# Point mutations in a minibinder against Clostridium rubrerythrin-2

## The starting design

The starting design was a helical minibinder of 65 residues, modelled against rubrerythrin-2 from Clostridium.

Target sequence: MSVKNAMTVDFLSSAYGGESMAHMRYTIWGDSAEKDGYPNIARLFRGIAYAEWCHAKNHFNVLNEQLGDKTVAAGAIFGHTNIVENLQGAIDGELHEIDQMYPVYLETAKFQNESDAQRSFHYALEAEKIHAKMFKDAQDMAKQQKDISDETIYVCPICGFTEIGDNVENCPVCGAKKDIFKSF

Starting binder sequence: DYEESAEILMSVKDDEEKVEAGKKLLKKYPGNNKFLILLIYAVGKVPFNKEAAELTKEAFKLLKQ

Folding the sequences together gives this model.
């Protein structure tokens, strides 16, 4: 269903921009982690980069036929340094999304009765809570010059739910069966 | 009026100035639901700003009353 309210259209656009940049940032930081000798943290970055792609795609699809060009503005984090600092950037970005951006966007969509936008923002918000903890745990390991677990990382392509290891039958965020999860 | 105040708030380019203006305007229009929505819209676009986050939380609390 098409989004009707201009505020929610603008917030979807900004979320699309932010998630697209997060996807790119995490791809770049994943390559850096691999070069730095942290192949499992690299897989974490790449898995979560895919989750951000899923978030951006969901936001894009809710925008439907917002035809024509438009300027999209979103907050961004830049930096390409050591693994601990890159993980700090990831933590900061996820916390901004959890504590500021998505709460505002989700509550606005709820108030405006924009159900598709509500679902898109909700999926992203719940996944980001998981991502923030995973990045923090990875940073704690990297501070000790240790990599994280070599267990497979699974990502739900519907909502971006991410886990290390095969621990769920259904995605706890969106309910999708694990059969469709992507492995990293 | 609140519509004019909201337009001015949206036009503020500096994020810190926008948040400070939003704080003052919230005190001026705390019971005006239309203004509260416009405030959330304007300030909700300010990235990486704890004061903006708190301001939007306050505005939503008032809006839900």
């Amino acid at each position: 269903m098409s989004v009707k309210n201009a505020m929610t259209v603008d917030f979807l656009s900004s979320a699309y921009g932010g998630e697209s940049m997060a996807h790119m940032r995490y791809t770049i930081w994943g390559d850096s982690a691999e070069k730095d000798g942290y192949p499992n943290i690299a897989r974490l970055f790449r898995g979560i980069a895919y989750a951000e792609w899923c978030h951006a795609k969901n936001h894009f699809n809710v925008l439907n036929e917002q035809l024509g060009d438009k300027t999209v503005a979103a907050g961004a984090i830049f930096g390409h340094t050591n693994i601990v600092e890159n993980l700090q950037g990831a933590i900061d970005g996820e916390l901004h999304e959890i504590d500021q951006m998505y709460p505002v966007y989700l509550e606005t969509a709820k108030f405006q009765n924009e159900s598709d936008a509500q679902r898109s923002f909700h999926y992203a918000l719940e996944a980001e809570k998981i991502h923030a903890k995973m990045f923090k745990d990875a940073q704690d390991m990297a501070k000790q010059q240790k990599d994280i677990s070599d267990e497979t990382i699974y990502v739900c392509p519907i909502c971006g739910f991410t886990e290390i290891g095969d621990n769920v039958e259904n995605c706890p965020v969106c309910g999708a069966k694990k059969d469709i999860f992507k492995s990293f | 009026d609140y519509e004019e105040s909201a337009e001015i708030l949206m036009s503020v380019k500096d994020d810190e100035e926008k948040v400070e203006a939003g704080k003052k305007l919230l005190k001026k229009y705390p019971g005006n639901n239309k203004f509260l929505i416009l405030l959330i819209y304007a300030v909700g676009k300010v990235p990486f700003n704890k004061e903006a986050a708190e301001l939007t939380k306050e505005a939503f609390k008032l809006l839900k009353q």

The binder presented its third and fourth helices and the loop between them. On helix 3, Ile37, Tyr41 and Lys45 faced target residues Met7, Asp10, Phe11 and Phe111. The loop, Val46 to Asn49, lay against the target loop around Gly75 and made backbone hydrogen bonds to target His96 and Gln100. Helix 4 ran along target Gln100, Val104, Glu107 and Phe111, with binder Lys64 forming a salt bridge to Glu107.

All structures here were computed, and all outcomes were judged from their predicted interfaces rather than measured. Each mutant was made from the best design so far, called the working design, and compared with it.

## Tyr41Leu

Leucine replaced Tyr41 on helix 3, which rested against target Met7, Asp10 and Phe11 and hydrogen-bonded to Asp10. Predicted affinity fell, and tyrosine was retained. The mutant could not be placed reliably on the target. Leucine has neither a flat ring nor a polar group, and this partly hydrophobic, partly charged patch may favor both.

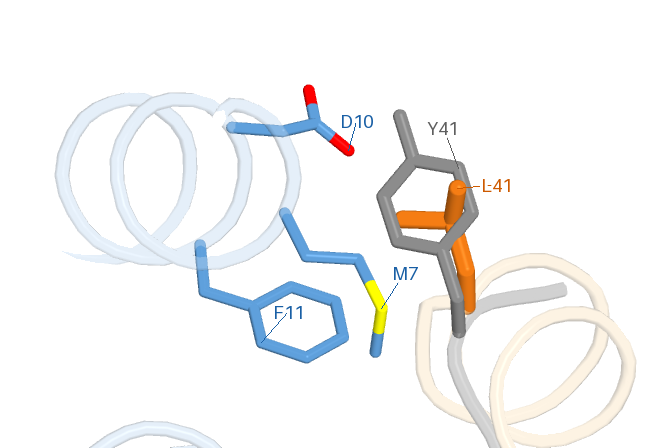
Tyr41Leu, with the old side chain in gray, the new one in orange, and target Met7, Asp10 and Phe11 in blue. The close-ups each come from a single predicted structure, whose polar contacts are dashed; the text follows the consensus of the predictions, so the two can differ.

## Pro47Phe

Pro47, a loop residue that touched target Gly75, was changed to phenylalanine. Predicted binding was much stronger, and the mutant became the working design. Phe47 spread across target Ala73, Ala74, Gly75 and His96, while its neighbor Phe48 gained contact with target Ala76. Alanine and glycine leave the backbone accessible, so the broad ring probably covered a surface that proline could not reach.

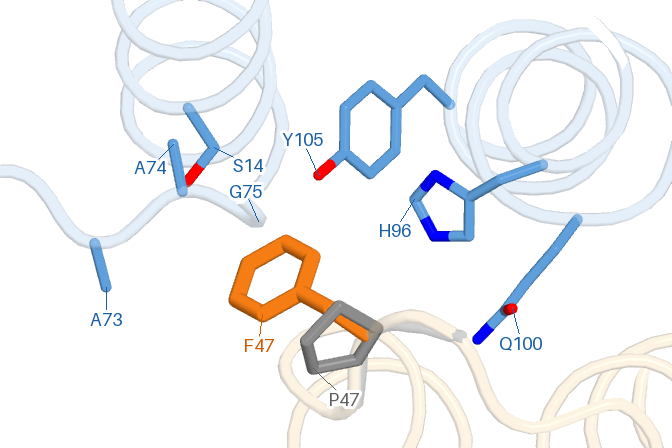
Pro47Phe beside target Ala73, Ala74, Gly75 and His96.

## Ala53Leu

On helix 4, Ala53 sat against target Gln100 and was enlarged to leucine. The mutation was predicted to impair binding and was dropped. Leu53 reached no new partner beyond Gln100, and binder Phe47 lost touch with target His96. The added bulk may have nudged the nearby loop out of position.

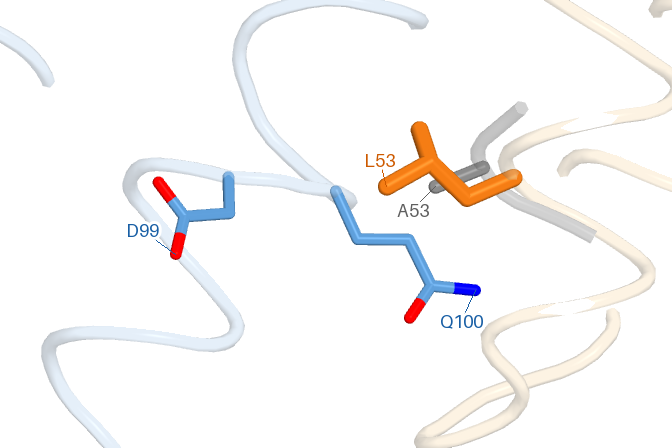
Ala53Leu next to target Asp99 and Gln100.

## Phe48Ser

Serine was substituted for Phe48, a loop residue that contacted target Gly75, Ala76, Ile77 and His96 and made backbone hydrogen bonds to His96 and Gln100. Predicted affinity fell sharply, so Phe48 stayed. No dependable binding arrangement emerged. A small polar side chain would presumably leave the space between the target's loop and helix unfilled.

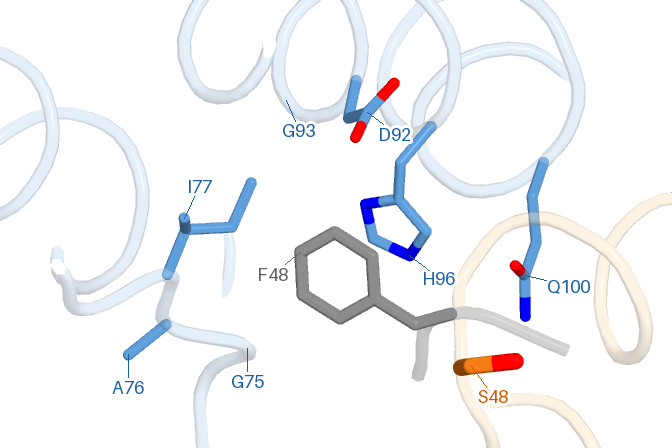
Phe48Ser laid onto the earlier design's pose, with target Gly75, Ala76, Ile77, His96 and Gln100.

## Phe47Lys

Phe47, whose ring covered target Ala73, Ala74, Gly75 and His96, was exchanged for lysine. This mutant was expected to be a far weaker binder and was discarded. Lys47 held only Gly75 and His96, and binder Phe48 no longer met target Ala76. A narrow, flexible, charged chain was probably a poor cover for the alanines.

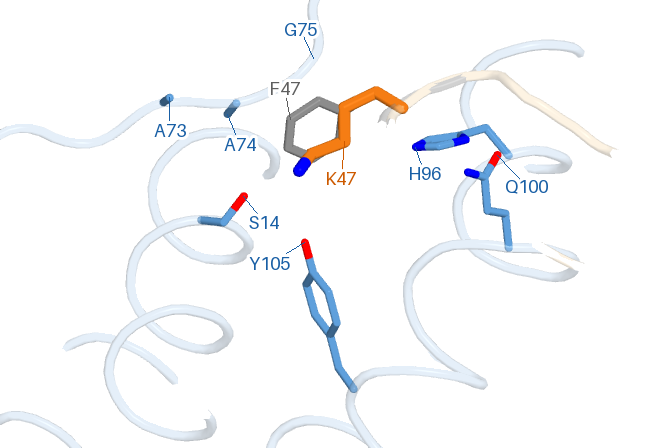
Phe47Lys with target Ala73, Ala74, Gly75 and His96.

## Phe60Tyr

Phe60 on helix 4 lay against target Glu107 and Thr108, and mutation to tyrosine added a hydroxyl to its ring. Predicted binding was much weaker, and phenylalanine was kept. The mutant's position on the target was uncertain, so contacts offered no explanation. One possibility is that the hydroxyl lacked room or a hydrogen-bonding partner.

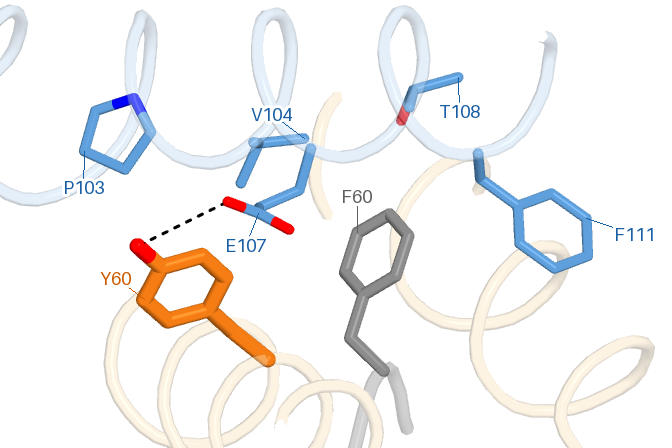
Phe60Tyr among target Val104, Glu107, Thr108 and Phe111.

## Phe47Ile

Isoleucine took the place of Phe47, the loop residue spanning target Ala73 to Gly75 and His96. The change was predicted to diminish binding greatly and was not adopted. Like lysine, Ile47 reached only Gly75 and His96, and binder Phe48 lost target Ala76. Hydrophobicity alone was apparently insufficient without the ring's reach and flat face.

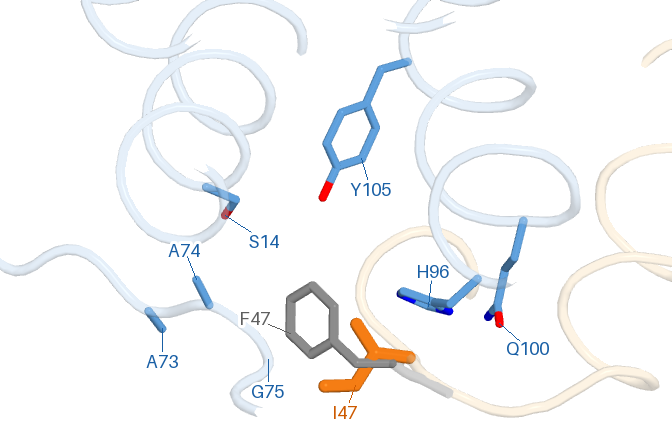
Phe47Ile with target Ala73, Ala74, Gly75 and His96.

## Phe48Trp

Loop residue Phe48, lodged among target Gly75, Ala76, Ile77 and His96, was enlarged to tryptophan. Predicted affinity fell, leaving the working design unchanged. Trp48 extended to target Asp92 and Gly93 but gave up Ala76 and the backbone hydrogen bond to His96, and binder Phe47 also lost His96. The larger ring seemed to gain surface at the expense of the loop's fit.

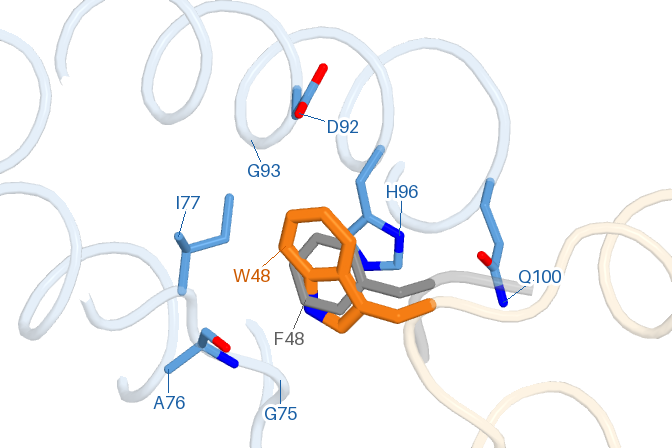
Phe48Trp with target Gly75, Ala76, Ile77, Asp92, Gly93 and His96.

## Gln65Leu

The binder's C-terminal residue, Gln65, had no consistent contact with the target and was mutated to leucine. Predicted binding weakened greatly, and the mutant was set aside. Leu65 touched target Glu107, while binder Leu63 came away from target Phe111. The end of helix 4 may have shifted, trading a hydrophobic pairing for a less suitable one between leucine and an acidic residue.

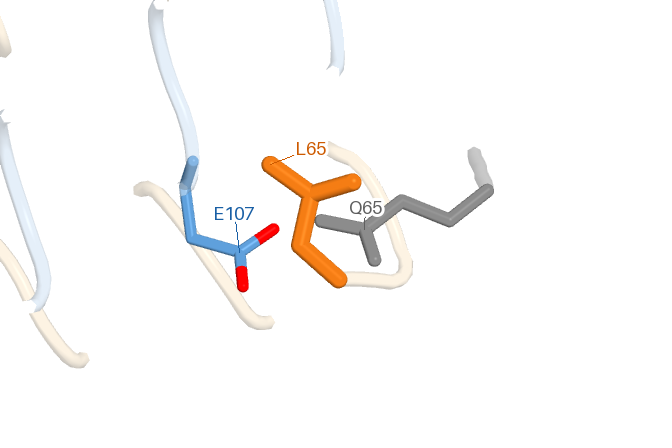
Gln65Leu near target Glu107, with the old binder laid onto the new pose.

## Tyr41His

Histidine was introduced on helix 3 in place of Tyr41, which contacted target Met7, Asp10 and Phe11 and hydrogen-bonded to Asp10. Predicted affinity rose, and the mutation joined Pro47Phe in the working design. His41 kept Met7, Phe11 and the hydrogen bond but no longer pressed against Asp10, while binder Lys45 gained packing against Asp10 and Phe11. Unlike leucine, histidine preserves a ring and a polar group, and its smaller size may have let Lys45 settle closer.

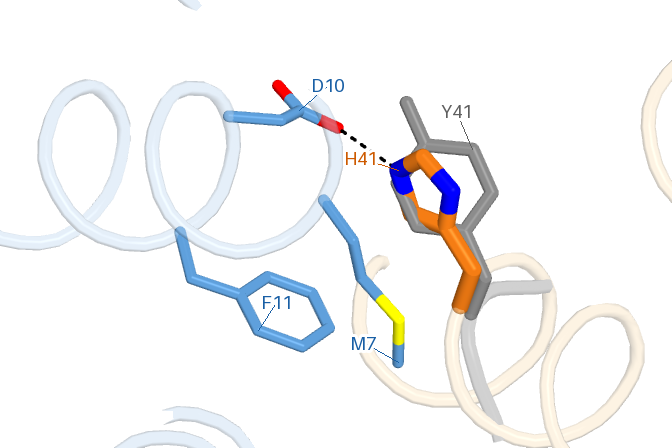
Tyr41His beside target Met7, Asp10 and Phe11.

## Phe48Leu

Phe48, still in contact with target Gly75, Ala76, Ile77 and His96, was reduced to leucine. The result was expected to be a weaker binder and was not carried forward. Leu48 kept only its contact and backbone hydrogen bond with His96. Binder Phe47 moved from target Ala73 and Ala74 to Ala76 and Ile77, perhaps partly filling the vacancy while uncovering its own site.

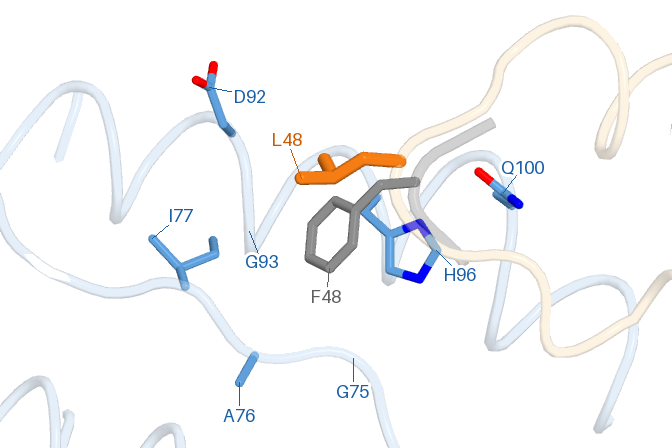
Phe48Leu with target Gly75, Ala76, Ile77, His96 and Gln100.

## Lys45His

Lys45 on helix 3 was replaced by histidine. The lysine had run along target Asp10 and Phe11, forming a salt bridge with Asp10 and a hydrogen bond with Ser14. Predicted binding was weaker, so lysine remained. His45 preserved the Phe11 and Ser14 interactions but lost Asp10, probably because a shorter, mostly neutral side chain could not sustain the charge pair.

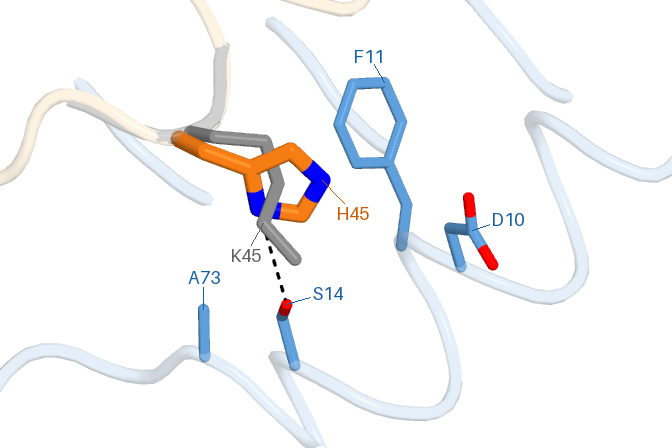
Lys45His beside target Asp10, Phe11 and Ser14.

## Ile37Gln

Ile37 on helix 3, which touched target Met7 and Phe111, was changed to glutamine. Predicted affinity was essentially unchanged, and the working design kept isoleucine. Gln37 retained Phe111 but not Met7. That loss may have mattered little because binder Ile40 and His41 also bordered the methionine.

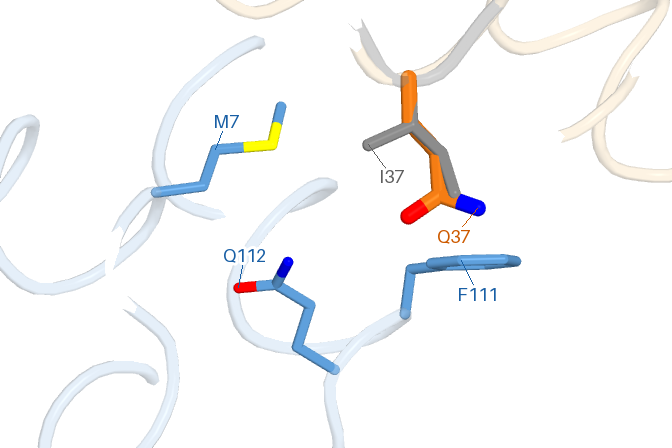
Ile37Gln with target Met7, Phe111 and Gln112.

## Lys50Pro

Proline replaced Lys50, which began helix 4 and made no lasting contact with the target. Predicted binding stayed about the same, and the mutation was not retained. Pro50 grazed target Gln100, and binder Lys45 lost its contact with target Phe11. Proline is often tolerated in the first turn of a helix, which may explain the neutral result.

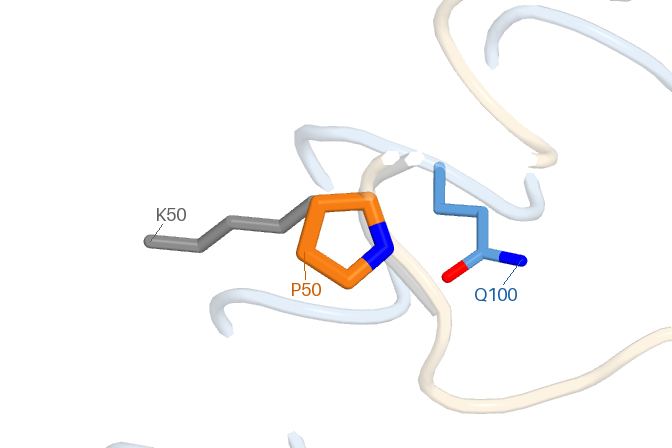
Lys50Pro near target Gln100.

## Leu63Tyr

Near the end of helix 4, Leu63 leaned on target Phe111 and was mutated to tyrosine. This was predicted to impair binding severely, and leucine stayed. The modelled complex was too uncertain to interpret. A longer, rigid side chain with a polar tip may not have fitted against Phe111.

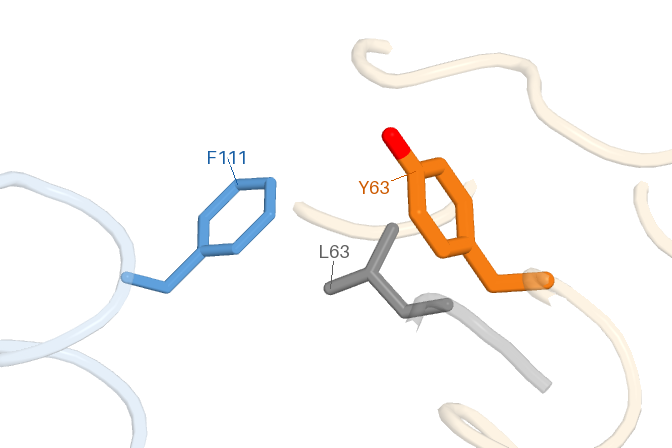
Leu63Tyr beside target Phe111.

## Phe47Leu

Leucine was tried in place of Phe47, which lay over target Ala73, Ala74, Gly75 and His96. Predicted affinity fell steeply, and the ring was kept. Leu47 touched only Ala74 and His96. Binder Phe48 lost target Ala76, and binder Lys45 lost its packing against target Asp10 and Phe11. Together with the proline, lysine and isoleucine results, this suggested that the ring both covered the target loop and helped seat Phe48.

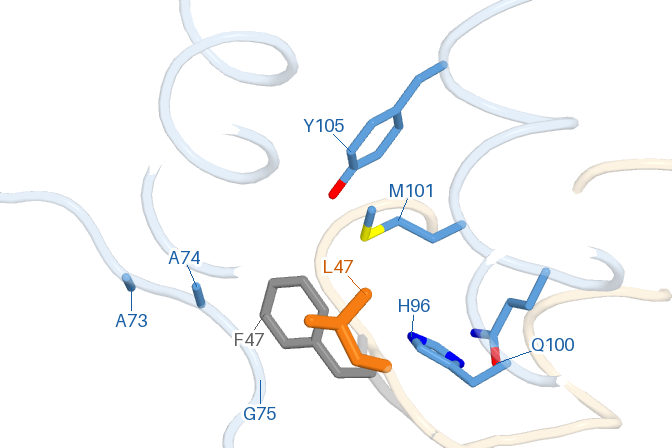
Phe47Leu with target Ala73, Ala74, Gly75 and His96.

## Ile40Leu

Ile40 on helix 3, in contact with target Met7, was changed to its isomer leucine. The mutant was expected to be a much weaker binder and was rejected. Leu40 only brushed target Met7, Phe11 and Val104. Because size and hydrophobicity hardly changed, the branching of isoleucine was probably important to the fit.

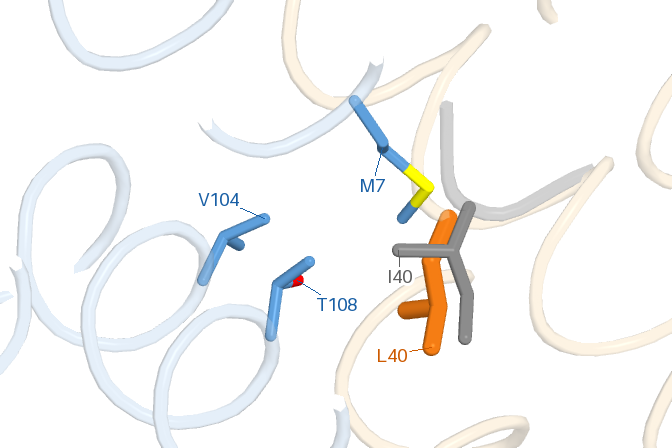
Ile40Leu with target Met7, Val104 and Thr108.

## Ile40Lys

The same Ile40, resting against target Met7, was replaced by lysine. Predicted binding was far weaker, and isoleucine was again retained. No trustworthy placement was obtained for the mutant. Lysine would bring a charge into largely nonpolar surroundings and, like leucine, would lack the shape of isoleucine.

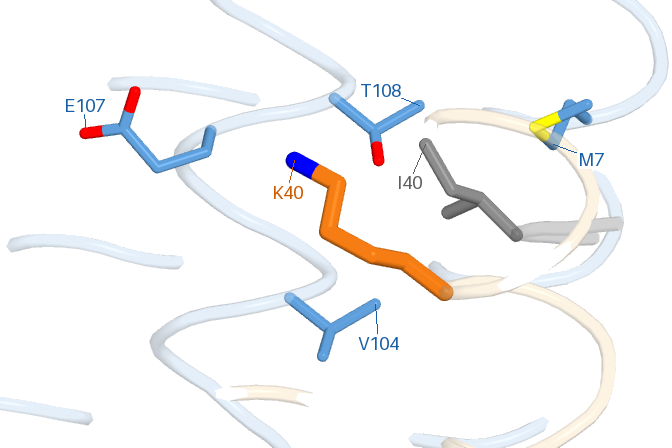
Ile40Lys with target Met7, Val104, Glu107 and Thr108.

## The final design

The best design overall was Pro47Phe/Tyr41His. Its interface was modelled with confidence, and its predicted binding was much stronger than that of the starting design.

Final binder sequence: DYEESAEILMSVKDDEEKVEAGKKLLKKYPGNNKFLILLIHAVGKVFFNKEAAELTKEAFKLLKQ

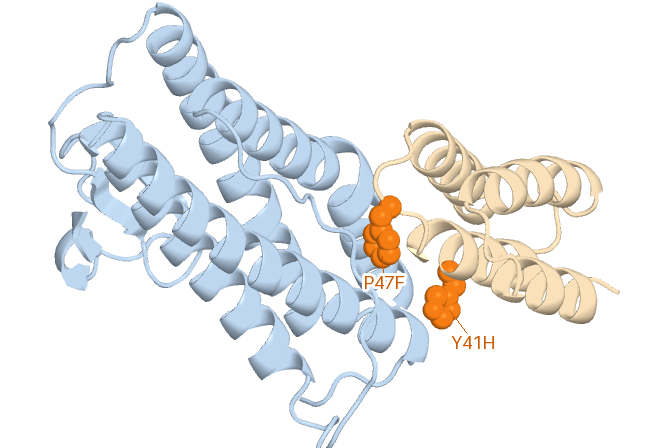
The whole final complex, with the target in pale blue, the binder in pale orange and the Pro47Phe/Tyr41His side chains as orange spheres.

## What this target wants from a binder

The predictions favored phenylalanine at both binder positions 47 and 48, covering target Ala73 to Ile77 and His96, in a loop with backbone hydrogen bonds to His96 and Gln100. On helix 3, they favored isoleucine at 40 against target Met7, a compact polar ring at 41 hydrogen-bonded to target Asp10, and lysine at 45 paired with the same aspartate. On helix 4, they favored a small residue at 53, phenylalanine at 60 and leucine at 63, along target Gln100 to Phe111. Binder Thr56 and Lys64 also contacted this stretch but were not varied, while positions 37 and 50 tolerated the substitutions tried.

The predictions argued against nonaromatic residues at 47, smaller or larger ones at 48, leucine at 41 or 65, loss of the charge at 45, a charge at 40, and added bulk at 53 or 63. Even the conservative Ile40Leu and Phe60Tyr carried large predicted penalties, suggesting that exact side-chain shape mattered on this surface as well as chemical class.